The target is a putative pterin-4-alpha-carbinolamine dehydratase from Dinoroseobacter shibae.

Target sequence: MAQKLDDSTRDEHLAPLMRAGWEMVEGRDAIKKTFVFGDFTEAFAFMTGTALWAEKWDHHPEWSNVYKTVEVTLTTHDVGGLSELDIKLASKMDNLA

Starting antibody Fv, numbered sequentially along each chain: VH: QITLKESGPTLVKPTQTLTLTCTFSGFSLSSSTASASWIRQPPGKALEWLALINGKDRKYNNPSLKSRLTVTKDTSKNQVVLTMTNMDPVDTATYYCARERVFIGFDYWGQGTLVTVSS VL: DIQMTQSPSSLSTSVGDRVTITCRASQGIFSNLAWYQQKPGKAPKLLIYEASTLASGVASRFSGSGSGTDFTFTISSLQPEDVATYFCQQLASESLTFGQGTKLEIK

All structures and binding outcomes here are computed predictions, and none has been measured.

The heavy-chain R101→K/light-chain L91→A mutant is expected to bind on par with the starting design, which remains the baseline. In CDR-H3, arginine hydrogen-bonds to the backbone of target D94, N95 and A97, whereas lysine holds only N95. In CDR-L3, leucine grazes target P16 and R19, and the alanine replacing it bonds to R19 through its backbone.

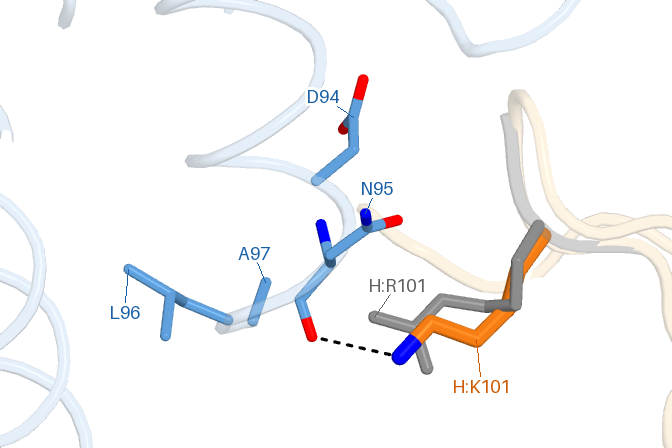
Heavy-chain R101→K near target D94, N95 and A97, with the old side chain gray, the new one orange and target residues blue. Only one of the repeated predictions is pictured each time, with dashes for its possible hydrogen bonds; only those that persist from model to model count as bonds in the text.

The heavy-chain E100→W/I104→L mutant is predicted to bind worse than the baseline. Before these edits, heavy-chain E100 forms a salt bridge with target R19, and I104 rests against target N95. The mutant cannot be placed reliably on the target, so its contacts offer no explanation.

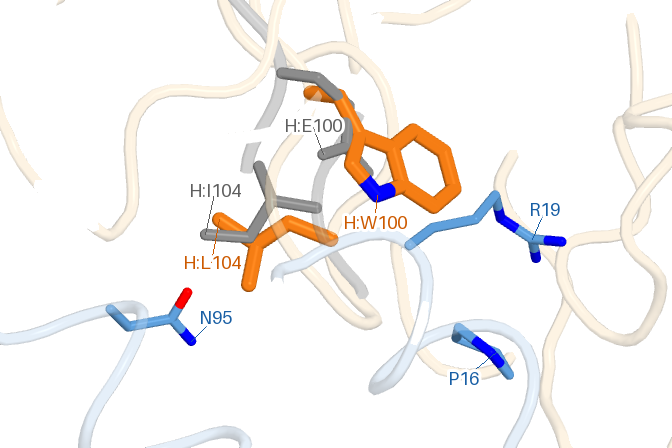
Heavy-chain E100→W/I104→L with target P16, R19 and N95.

With heavy-chain I104→L alone, predicted binding is preserved and the baseline stands. Leucine lies against target N95 as isoleucine does, although heavy-chain T33 loses touch with target A97. This points to E100→W as the liability in the preceding pair, probably because a bulky, neutral ring cannot replace the charge that complements target R19.

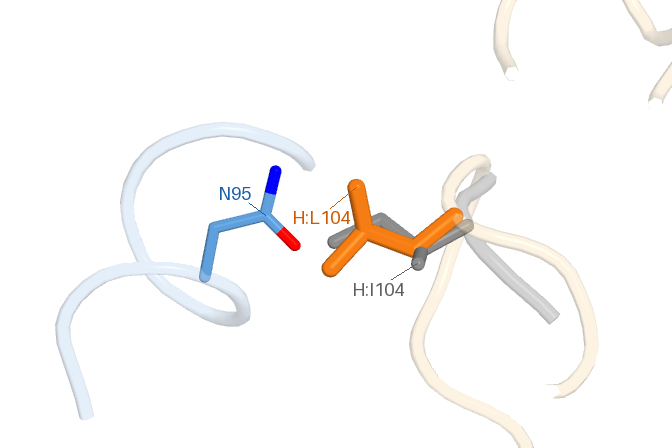
Heavy-chain I104→L beside target N95.

The heavy-chain R101→K mutant is expected to match the baseline and is not carried forward. Lysine keeps the packing against target N95 and the hydrogen bonds to the backbone of N95 and A97. The bond to target D94 disappears, apparently at little cost.

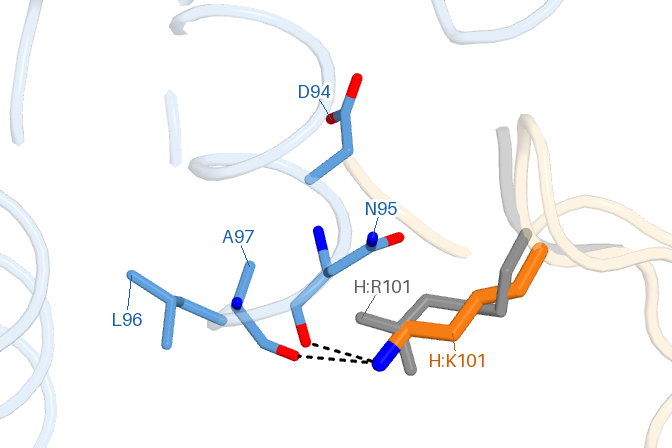
Heavy-chain R101→K beside target D94, N95 and A97.

The heavy-chain T33→V/light-chain E94→L mutant is predicted to bind far better and becomes the baseline. In CDR-H1, valine replaces the threonine hydroxyl with a methyl group and leans on target D94 instead of A97. In CDR-L3, a glutamate that only skims target R19 gives way to a leucine seated on A15, in the same target helix. Elsewhere, heavy-chain S35 gains a hydrogen bond to the target R19 backbone, and heavy-chain Y60 settles against target M18. Both edits may help by making the surface cheaper to strip of water, but their contributions cannot be separated.

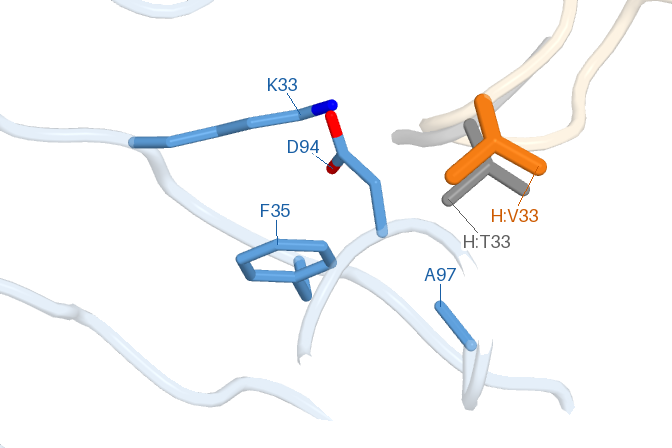
Heavy-chain T33→V among target K33, F35, D94 and A97.

Under heavy-chain R101→T/V102→I, modelled binding is about the same, and neither edit is kept. Arginine, which in this baseline hydrogen-bonds to target N95, becomes a threonine with no lasting target contact. Isoleucine covers target P16, L17 and A20 as valine does, but no longer meets D94. The long cation at heavy-chain position 101 thus seems dispensable, at least in this pairing.

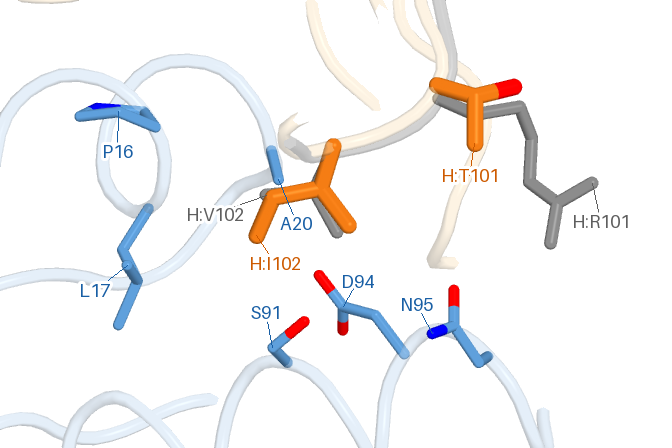
Heavy-chain R101→T/V102→I with target P16, L17, A20, D94 and N95.

The heavy-chain Y60→F mutant is expected to bind about as well as the baseline, which is retained. Removing this CDR-H2 hydroxyl removes a hydrogen bond to the backbone of target M18, while the ring lies against M18 and R19. Ring packing may be sufficient here, although contacts gained and lost elsewhere could also balance out.

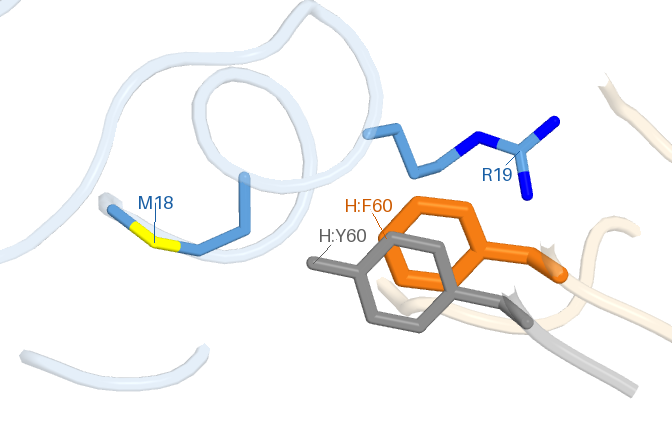
Heavy-chain Y60→F beside target M18 and R19.

The light-chain L91→V mutant is predicted to bind worse and is set aside. Both residues bond to target R19 through their backbone, so the contact changes lie elsewhere. Heavy-chain S35 and N54 lose hydrogen bonds to the backbone of target R19 and M18, respectively, and heavy-chain Y60 loses its packing against M18. New contacts near the target's C-terminus do not appear to compensate. Since alanine is tolerated here in an earlier pair, the cause may be valine's branching close to the backbone more than its smaller size.

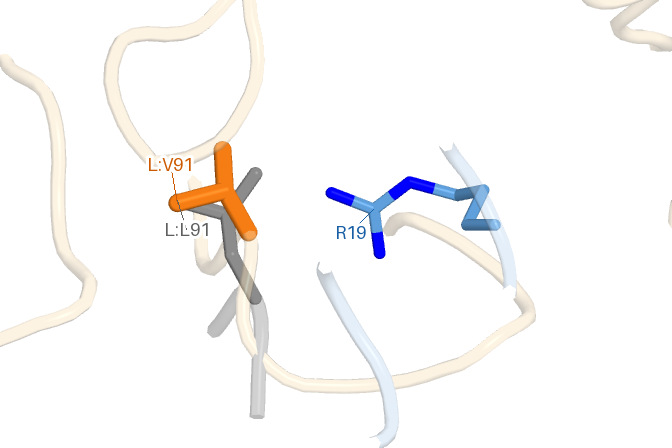
Light-chain L91→V beside target R19.

With heavy-chain V33→Q/I104→S, predicted binding is severely impaired, and the baseline holds. Valine sits against target D94, whereas the longer, polar glutamine only brushes K33, F35, D94 and A97. The neighbouring heavy-chain S32 also loses its hydrogen bond to the target V36 backbone. Heavy-chain residue 104 hardly reaches target N95 in either form. The contacts suggest position 33 as the cause, but serine could also deprive CDR-H3 of internal support.

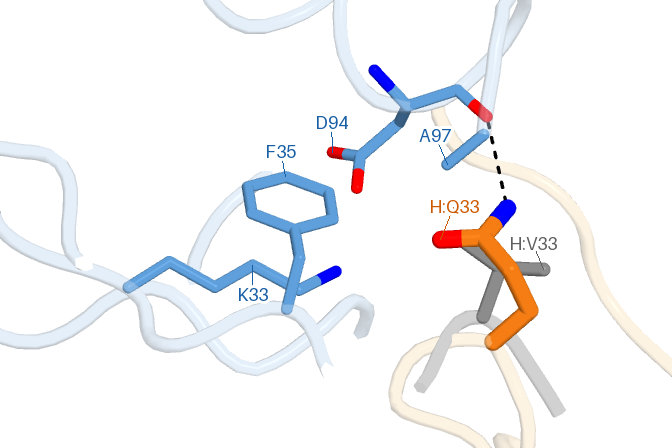
Heavy-chain V33→Q among target K33, F35, D94 and A97.

The heavy-chain Y60→H/R101→P mutant is expected to show much weaker binding than the baseline and is dropped. Histidine retains only a glancing contact with target M18, without the tyrosine's packing or hydrogen bond, and proline gives up the bond to target N95. Heavy-chain S32 and N54 also lose bonds to the target backbone. Phenylalanine and threonine are tolerated at the respective edited positions, so lost ring packing, a loop constrained by proline, or both are plausible causes.

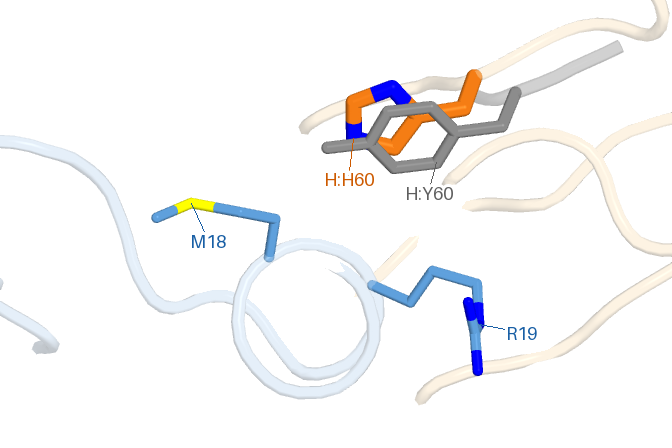
Heavy-chain Y60→H beside target M18 and R19.

The heavy-chain S35→I mutant is predicted to bind better and becomes the baseline. Serine's hydrogen bond to the target R19 backbone is exchanged for nonpolar contact with A20, and heavy-chain Y60 loses its bond to target M18. Covering the alanine methyl group probably yields more than these hydrogen bonds, which must compete with water.

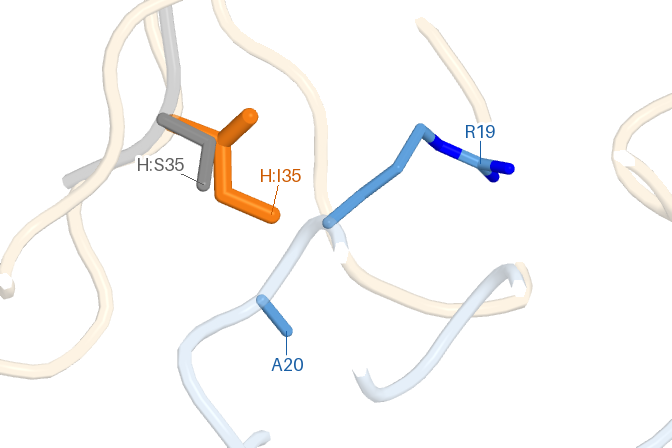
Heavy-chain S35→I beside target R19 and A20.

Under heavy-chain E100→Y/light-chain L91→H, computed binding is greatly impaired, and the baseline is unchanged. Tyrosine offers target R19 a neutral hydrogen bond in place of a salt bridge, while histidine keeps the backbone bond that leucine makes to the same residue. Loss of the countercharge would fit the E100→W result, though light-chain position 91 is itself sensitive and may share the responsibility.

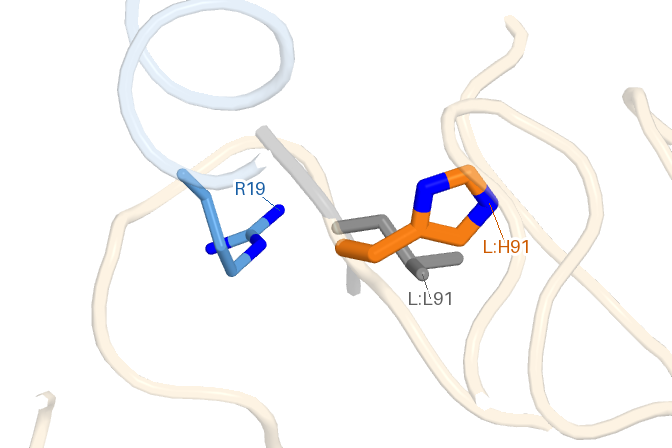
Light-chain L91→H beside target R19.

The heavy-chain V102→T/F103→H mutant is expected to show stronger binding and takes over as the baseline. Valine and phenylalanine together cover target P16, L17, A20, I87, S91 and D94. Their replacements release L17 and I87 but retain the rest. Threonine now hydrogen-bonds to target D94 and, through its backbone, to N95, while histidine bonds to target S91. This patch between helices is partly polar and seems to reward residues that both pack and bond, although neither edit is tested alone.

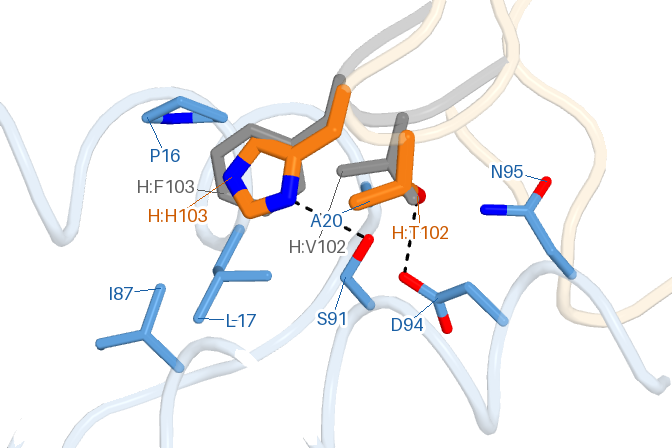
Heavy-chain V102→T/F103→H among target P16, L17, A20, I87, S91, D94 and N95.

The heavy-chain L52→W/light-chain F30→Q mutant is predicted to bind about as well as the baseline and is not adopted. Tryptophan, like leucine, rests on target R19. In CDR-L1, phenylalanine spans target T9, E12 and H13, whereas glutamine leaves T9 and adds hydrogen bonds to E12 and H13. These gains may be offset in CDR-H2, where heavy-chain R58 loses a salt bridge with target E23, and heavy-chain N54 and Y60 lose contacts with target M18.

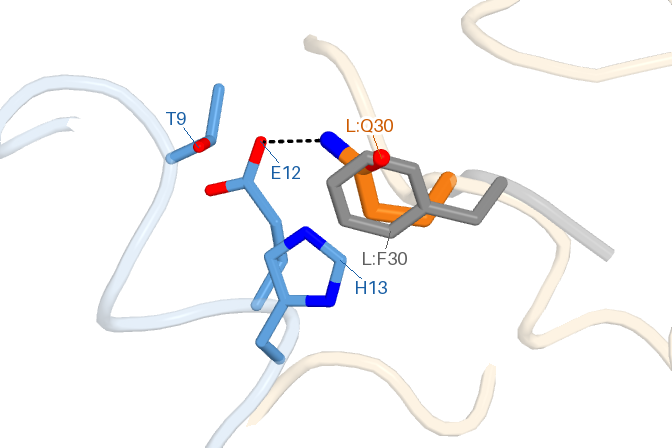
Light-chain F30→Q beside target T9, E12 and H13.

With light-chain L96→P, predicted binding is preserved and the baseline stays. Proline supplies a nonpolar surface for target R19, much as leucine does. The salt bridge between heavy-chain R58 and target E23 again disappears without a clear penalty, which suggests that it contributes little.

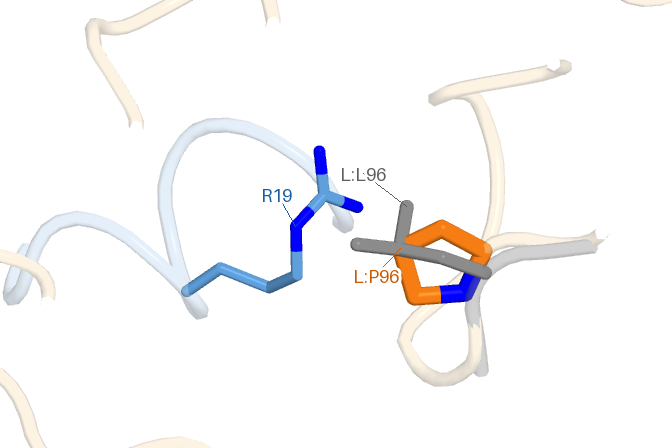
Light-chain L96→P beside target R19.

The best design of the series carries heavy-chain T33→V/S35→I/V102→T/F103→H and light-chain E94→L. It is predicted to bind far better than the starting design, and its interface is modelled with confidence.

Final sequence: VH: QITLKESGPTLVKPTQTLTLTCTFSGFSLSSSVAIASWIRQPPGKALEWLALINGKDRKYNNPSLKSRLTVTKDTSKNQVVLTMTNMDPVDTATYYCARERTHIGFDYWGQGTLVTVSS VL: DIQMTQSPSSLSTSVGDRVTITCRASQGIFSNLAWYQQKPGKAPKLLIYEASTLASGVASRFSGSGSGTDFTFTISSLQPEDVATYFCQQLASLSLTFGQGTKLEIK

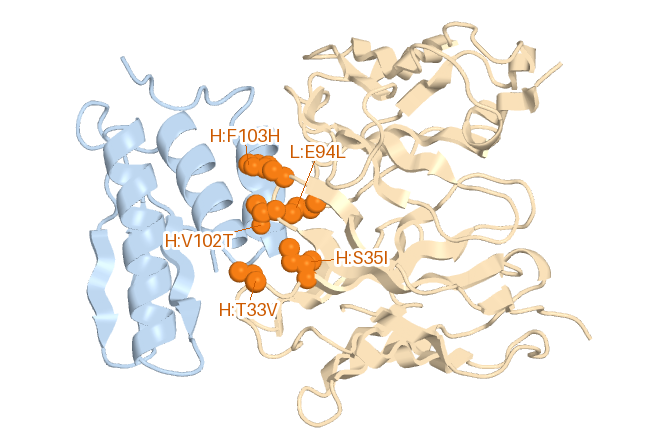
The whole final complex, with the target pale blue, the binder pale orange and the side chains that differ from the start as orange spheres.

The predictions favor a binder organized around target R19. Heavy-chain E100 supplies the countercharge, heavy-chain L52 and Y60 and light-chain L96 provide packing, and the backbone of light-chain L91 and S93 provides hydrogen bonds. Around this centre, aliphatic side chains are favored: isoleucine at heavy-chain 35 against target A20 and, judged as a pair, valine at heavy-chain 33 against target F35 and D94 with leucine at light-chain 94 against target A15. Facing target S91, D94 and N95, the preference is for residues that can both pack and hydrogen-bond, here threonine and histidine together at heavy-chain 102 and 103. Heavy-chain 60 accepts tyrosine or phenylalanine, and there is some latitude at heavy-chain 52, 101 and 104 and light-chain 30 and 96.

The predictions disfavor valine at light-chain 91 and mutants that replace heavy-chain E100 with a neutral aromatic residue. They also weigh strongly against heavy-chain V33→Q/I104→S and Y60→H/R101→P, although neither loss can be assigned to a single edit.